Client: The target is a DUF5348 domain-containing protein, possibly just one domain of it: MKIKFKSEYHMNEFAGINLGWSSHNKDLTLRYGMNPFEVEVDVTGWWWDTVDGDFTIHKAGEGIYFEIVVAS

The starting binder is an antibody Fv: VH: EVQLVESGAEVKKPGSSVKVSCKASGYTFTKFYIHWVRQAPGQGLEWMGGIRLKYGNSYYAQKFQGRVTITADESTSTAYMELSSLRSEDTAVYYCARGNRKEFSILDVWGQGTTVTVSS VL: QSALTQPASVSGSLGQSVTISCTGTSSDIGGLIGVSWYQQHPGKAPNLMIYENIRFSGVSNRFSGSKSGNTASLTISGLQAEDEADYYCSSLAGFYQQVFGGGTKLTVL

Backbone model:
Amino acid sequence: MKIKFKSEYHMNEFAGINLGWSSHNKDLTLRYGMNPFEVEVDVTGWWWDTVDGDFTIHKAGEGIYFEIVVAS
Amino acid sequence: EVQLVESGAEVKKPGSSVKVSCKASGYTFTKFYIHWVRQAPGQGLEWMGGIRLKYGNSYYAQKFQGRVTITADESTSTAYMELSSLRSEDTAVYYCARGNRKEFSILDVWGQGTTVTVSS
Amino acid sequence: QSALTQPASVSGSLGQSVTISCTGTSSDIGGLIGVSWYQQHPGKAPNLMIYENIRFSGVSNRFSGSKSGNTASLTISGLQAEDEADYYCSSLAGFYQQVFGGGTKLTVL
Repeated sequence: MKIKFKSEYHMNEFAGINLGWSSHNKDLTLRYGMNPFEVEVDVTGWWWDTVDGDFTIHKAGEGIYFEIVVAS
Repeated sequence: EVQLVESGAEVKKPGSSVKVSCKASGYTFTKFYIHWVRQAPGQGLEWMGGIRLKYGNSYYAQKFQGRVTITADESTSTAYMELSSLRSEDTAVYYCARGNRKEFSILDVWGQGTTVTVSS
Repeated sequence: QSALTQPASVSGSLGQSVTISCTGTSSDIGGLIGVSWYQQHPGKAPNLMIYENIRFSGVSNRFSGSKSGNTASLTISGLQAEDEADYYCSSLAGFYQQVFGGGTKLTVL
């Protein structure tokens, strides 16, 4: 399925999460910006994994920063 | 099924190096980290470092910086840990573990462990 | 390098509850972020049980994780003989760094 950030505000908030411990979320925002990108739900249902294999999103805690783009 | 299979036990002399391999199967190798954790006899777990193959980013615990090198080969889905200037205190079981790419401290699949013995 | 302090041993009787603590030191990592709990039976590799307060699939609901201040806790209720093992906490410890606690041996009486 495809998702994108709801707004630049949501993208900037997401980029700041855990920034002192990893650059993961910031790097995700640098990769996609406000553009749609594809994710898969992992077998546990807790994670959205980017199809390019680089990033993972905590569905329950971080899903609020994104909206689903109908594209299938 | 997700599996990590490590290379066989090693007996080494002080001052030499050891290179342990970790072959991954059942998942897309480049989508996860591989971490190395050791355990000396009767002791606790000690994180040594980790790697993510796709971008070649390696991270090392301060204690091992300069002695450990962690690498990986995408074509064989295999990670490697090389520890140099071995001492008797390096006698331990060396585990590889698969790391979550979002949460660095989630190590959800472990190898069987490789015993490295350093003796004169 | 930062250490996480765990009691060396904890014991409890069958059917009782026990709590294993994991405390950051004064040189700690900013209040225990990304805490994981691992169970290790003798001669076996560690097994991931809990990340923060989330149980992994197949982990009994008798196991729960919590945190207050600079101390994380693993609570095991309804102790069973197979719960006898070593338990390790881990935490993020700086930029792409992590550390393990010293481990706790749980004895079931």

What does the site look like?

Consultant: It combines an acidic stretch, including E40, D42, D49 and D54, with the tryptophans W21, W46 and W47. Target residues have no prefix, while H: and L: mark the binder's heavy and light chains, each numbered sequentially. Every structure and outcome here comes from computation, not from experiment.

Client: What happens in the trial of H:R101P?

Consultant: Predicted affinity falls sharply. In CDR-H3, H:R101 forms a salt bridge with D49, hydrogen-bonds to T56 and the backbone of G53 and F55, and lies along G53 to F55. Proline has neither the charge nor the hydrogen-bond donors for this, a likely cause, though the variant cannot be placed reliably. The starting design remains the template, meaning the best design so far.

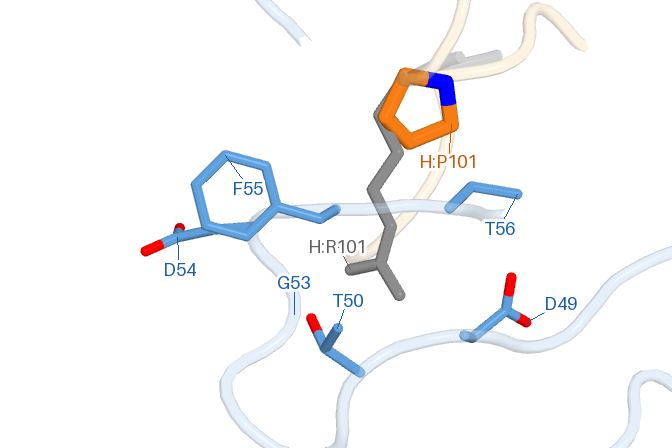
H:R101P near D49 and G53 to T56, with the old side chain gray, the new one orange and target residues blue. Throughout, dashed lines are the polar contacts of just the one model drawn; the description keeps to bonds found in a majority of the models.

Client: What about L:G94Y + L:F95Y?

Consultant: The pair is computed to be strongly unfavorable. In CDR-L3, L:G94 grazes G20 and W21, while L:F95 rests against W21, S22 and S23. Added bulk may disturb the loop, but the variant's pose is uncertain and neither edit can be singled out.

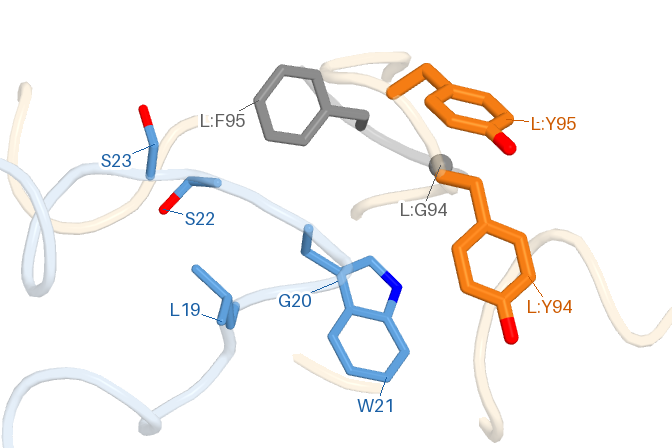
L:G94Y + L:F95Y laid onto the earlier design's pose, beside target residues L19 to S23.

Client: And H:F32R + L:S57P?

Consultant: Predicted affinity rises, and this becomes the template. Neither original residue has a lasting target contact. Now H:R32 in CDR-H1 forms salt bridges with D42 and D49 and leans on W47, while L:P57 in CDR-L2 meets W46. Arginine suits acids beside an aromatic ring, although this trial cannot divide the credit. The pose also shifts: H:V2 reaches V43, H:K31 gains E40 and V51, and H:R101 gives up its bridge to D49.

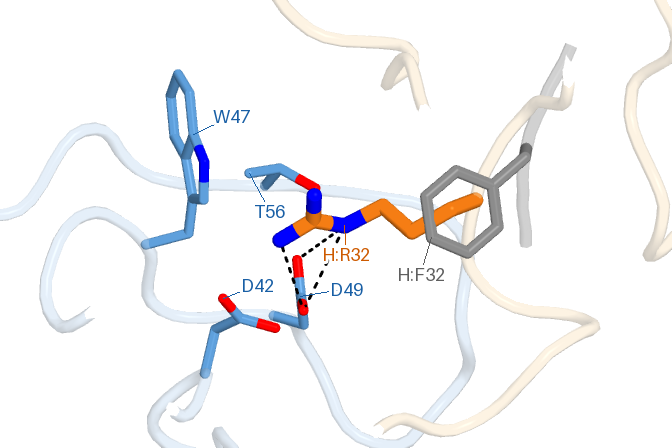
H:F32R with D42, W47, D49 and T56.

Client: How does L:G94I fare?

Consultant: It is computed to be unfavorable, so the template stays. Isoleucine presses against W21, which glycine only brushes. The added contact doesn't explain the loss; perhaps the loop needs glycine's backbone freedom.

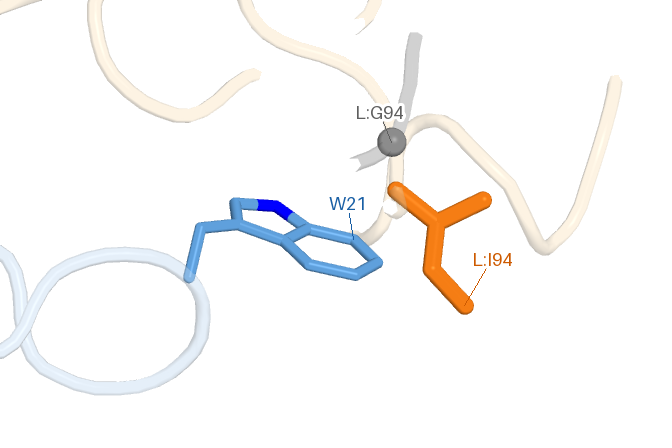
L:G94I beside W21.

Client: What does H:D108W do?

Consultant: Predicted affinity drops steeply. H:D108 in CDR-H3 sits near the like-charged D42, but it also hydrogen-bonds to W47. Tryptophan removes the charge and replaces that bond with packing, while H:R32 loses W47, H:K31 loses V51 and H:K102 loses H58. The aspartate's role in organizing this region seems to outweigh any repulsion.

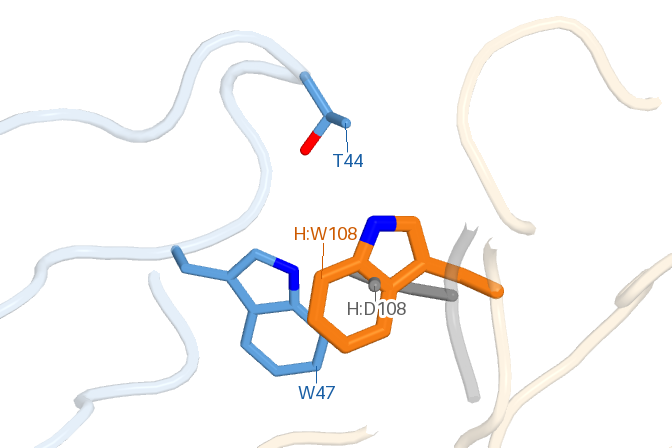
H:D108W with T44 and W47.

Client: What comes of H:K31H?

Consultant: This edit is computed to be favorable and joins the template. The CDR-H1 lysine's salt bridge to E40 goes, but histidine stays against V51 and G53 and adds a hydrogen bond to the V51 backbone. A compact polar ring may fit this target loop better than a long, flexible cation.

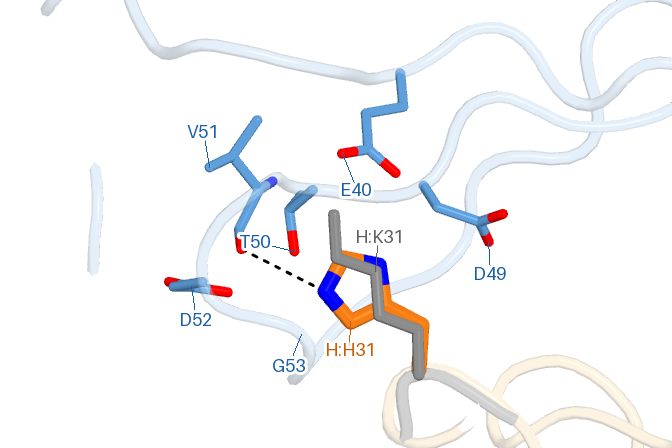
H:K31H with E40 and D49 to G53.

Client: How about H:T28Q + L:G94Q?

Consultant: Predicted affinity falls a long way. H:T28 hydrogen-bonds to E40, whereas the longer glutamine hardly engages it, and H:H31 loses its packing with V51. L:Q94 only skims W21, as glycine does. The lost bond or the lost glycine could be responsible, or both.

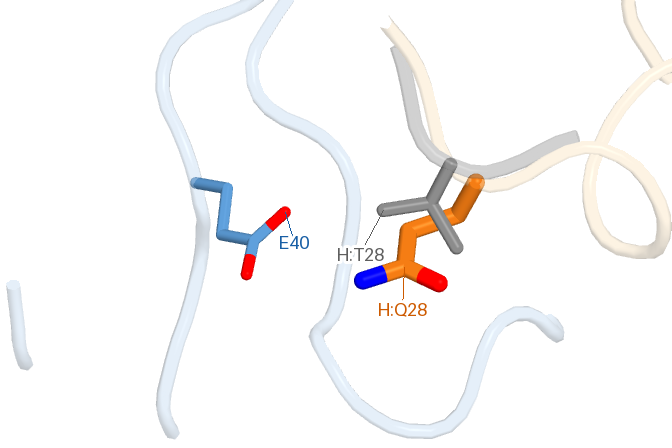
H:T28Q beside E40.

Client: And the trial of L:L92R?

Consultant: Predicted affinity is about the same, and the template keeps leucine. That CDR-L3 residue lightly touches target L19, G20 and W21; arginine lies against W21 and hydrogen-bonds to its backbone. The cost of taking a charge out of water may cancel the gain.

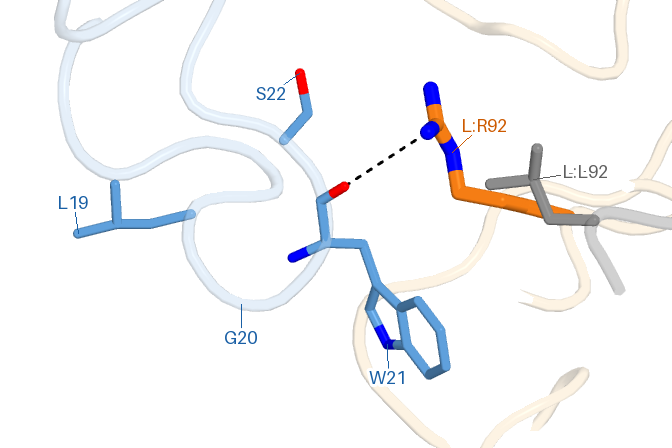
L:L92R with target residues L19 to S22.

Client: What follows from H:T30N?

Consultant: It is computed to be unfavorable. Threonine has only a glancing contact with G53, and asparagine has no persistent one. So small a difference in contacts doesn't explain the result.

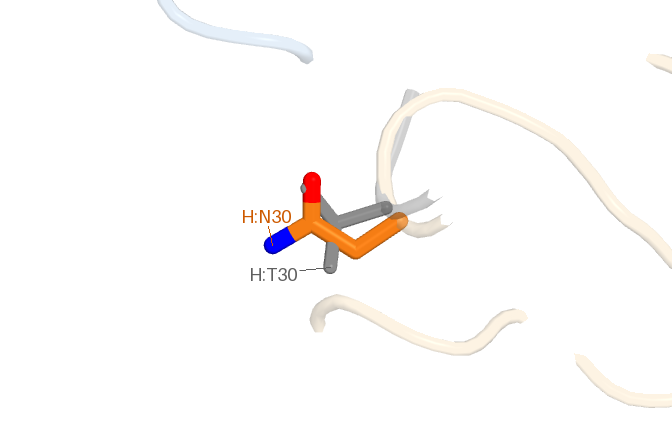
H:T30N, with no target residue close enough to be drawn.

Client: What about L:P57Y?

Consultant: Predicted affinity falls. Tyrosine contacts W46 as proline does, but L:Y51 loses W46 and L:F56 loses T44. The larger ring plausibly unsettles its neighbors.

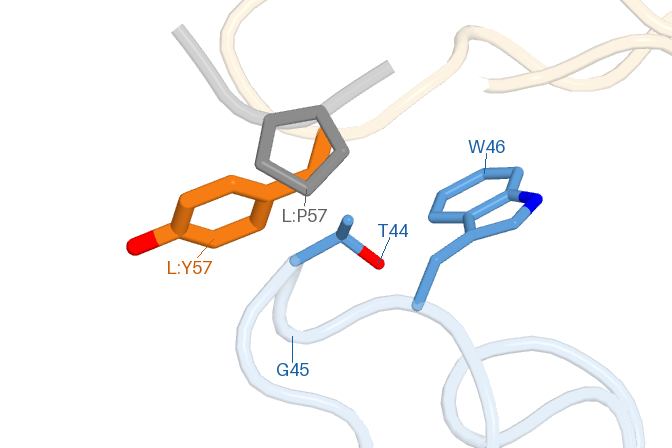
L:P57Y with T44, G45 and W46.

Client: How does H:R32Y compare?

Consultant: It is computed to be highly unfavorable. Tyrosine still reaches D42 and D49, but with hydrogen bonds in place of salt bridges, and without the W47 packing. CDR-H3 contacts rearrange too: H:R101 leaves H24 and D27 and bridges to D49, while H:N100 loses T56. This suggests that the acid pair is best served by a positive charge at H:32.

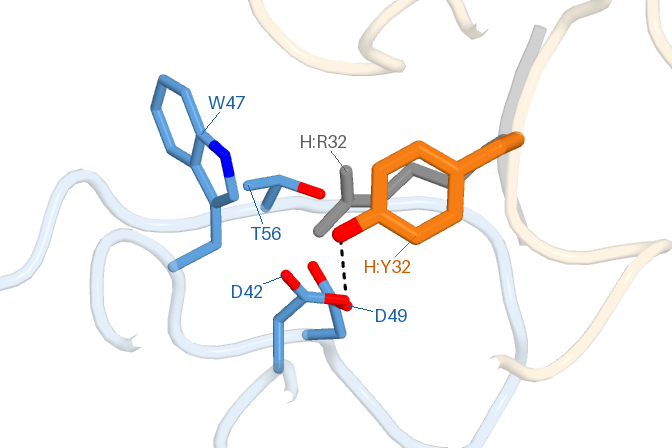
H:R32Y with D42, W47, D49 and T56.

Client: And L:I54Y?

Consultant: Predicted affinity rises, so the edit is carried into the template. In CDR-L2, isoleucine contacts target H58; tyrosine keeps that contact and extends to A60 and G61. Its broad ring probably helps by covering these small helix residues.

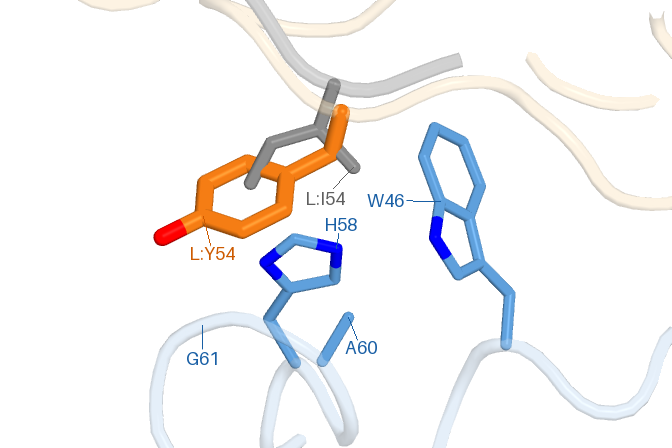
L:I54Y with target W46, H58, A60 and G61.

Client: What is the effect of H:R98K?

Consultant: There is a large fall in predicted affinity. Both residues bridge from CDR-H3 to D42, yet with lysine, H:H31 loses its packing with V51 and H:R52 its salt bridge to D54. Charge alone appears insufficient; arginine's reach and flat guanidinium group may help position the heavy chain.

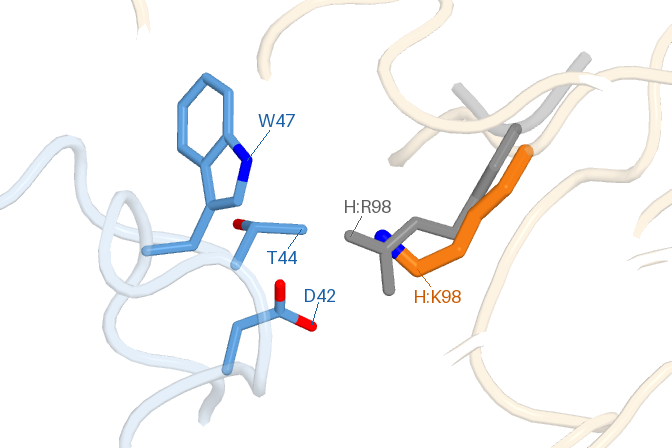
H:R98K with D42, T44 and W47.

Client: What happens with H:R52Y + H:R101P?

Consultant: Together they are computed to be unfavorable. In CDR-H2, H:R52Y trades a salt bridge with D54 for a hydrogen bond to the G53 backbone. Proline at H:101 sits against F55 and T56 but lacks arginine's D27 salt bridge, H24 contact and bond to the D54 backbone. Losing two charge pairs is a plausible cause, though their shares are unknown.

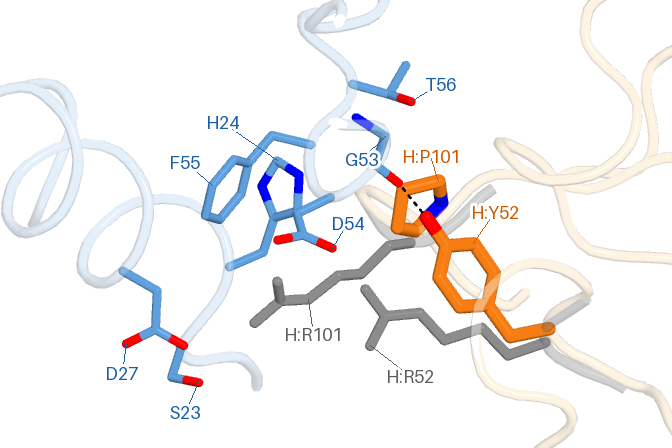
H:R52Y + H:R101P with target H24, D27 and G53 to T56.

Client: How about H:Y55L?

Consultant: Predicted affinity falls markedly. The CDR-H2 tyrosine both rests on D54 and hydrogen-bonds to it, while leucine holds no stable contact. Being shorter and lacking a hydroxyl, it seems unable to fill either role.

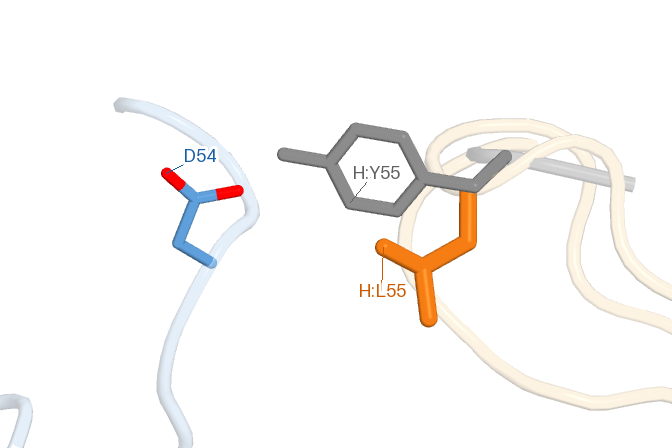
H:Y55L beside D54.

Client: What does L:P57M give?

Consultant: Predicted affinity is essentially unchanged, and proline stays. Methionine contacts T44 instead of W46. Meanwhile L:Y54 picks up W46 as L:L48 loses it, and H:R52 gains a bond to the D54 backbone. These exchanges may balance, with flexible methionine fitting more easily than tyrosine.

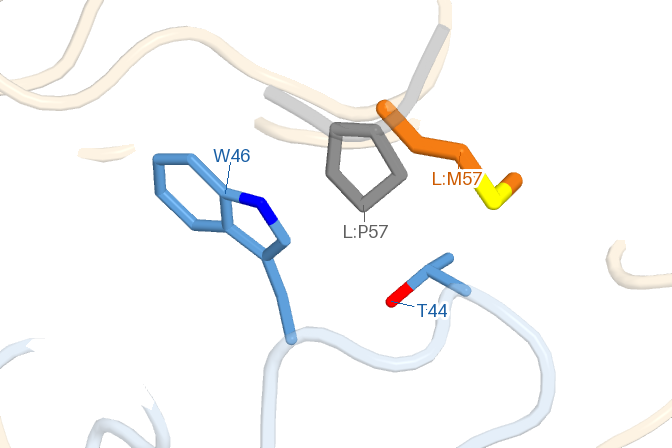
L:P57M with T44 and W46.

Client: And H:H31S + L:R55T?

Consultant: The combination is computed to be unfavorable. Serine gives up histidine's packing with V51 and G53 and merely grazes D49. At L:55, either residue only brushes W46. Elsewhere L:F95 loses W21, while H:R52 gains a bond to the D54 backbone. The contacts point toward the lost histidine, but the edits aren't separated.

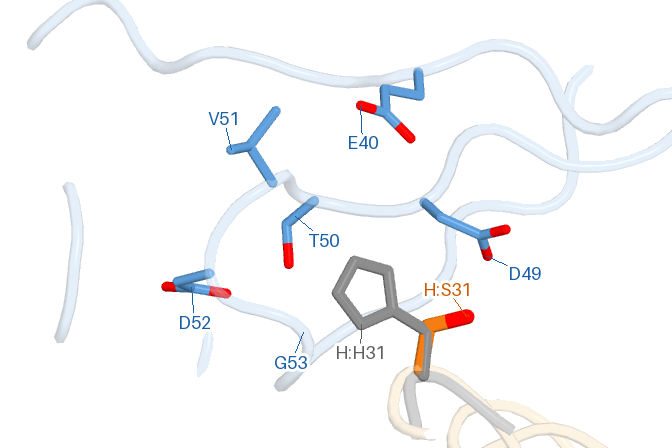
H:H31S with E40 and D49 to G53.

Client: Which design comes out best overall?

Consultant: The template carrying H:K31H + H:F32R + L:I54Y + L:S57P. Its predicted affinity is far above the start's, and its interface is modelled with confidence. Its sequence is: VH: EVQLVESGAEVKKPGSSVKVSCKASGYTFTHRYIHWVRQAPGQGLEWMGGIRLKYGNSYYAQKFQGRVTITADESTSTAYMELSSLRSEDTAVYYCARGNRKEFSILDVWGQGTTVTVSS VL: QSALTQPASVSGSLGQSVTISCTGTSSDIGGLIGVSWYQQHPGKAPNLMIYENYRFPGVSNRFSGSKSGNTASLTISGLQAEDEADYYCSSLAGFYQQVFGGGTKLTVL

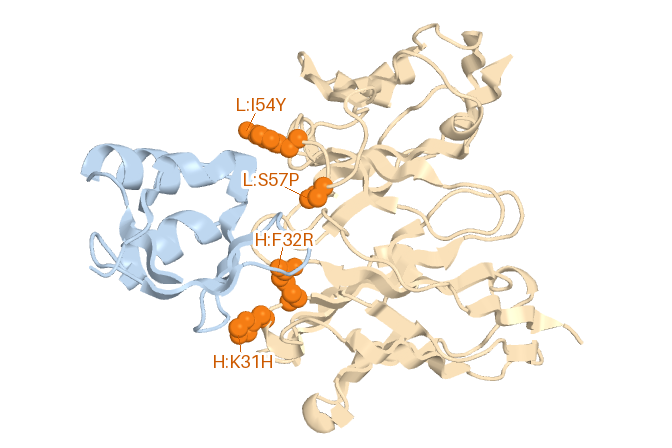
The final complex, with the target pale blue, the binder pale orange and side chains that differ from the start as orange spheres.

Client: What does this target want from a binder?

Consultant: The predictions favor heavy-chain arginines facing the acids: H:R32 at D42 and D49, H:R98 at D42, H:R101 at D27 and, with less direct support, H:R52 at D54. Around them, they favor histidine at H:31 against V51 and G53, a hydrogen-bonding tyrosine at H:55 for D54, and aspartate at H:108 for W47.

On the light chain they favor aromatic and nonpolar packing, with tyrosine at L:54 across target H58, A60 and G61, and proline or methionine at L:57. In the final model, L:Y51 and L:F56 also cover W46, while L:I33, L:L92 and L:F95 meet W21.

They argue against removing those arginines, even for lysine at H:98, against tyrosine at L:57, and against asparagine at H:30. Every trial replacing L:G94 also lowers predicted affinity, though only isoleucine is tried alone. Near the target's tryptophans, extra bulk or an extra contact is not enough to make an edit favorable in these predictions.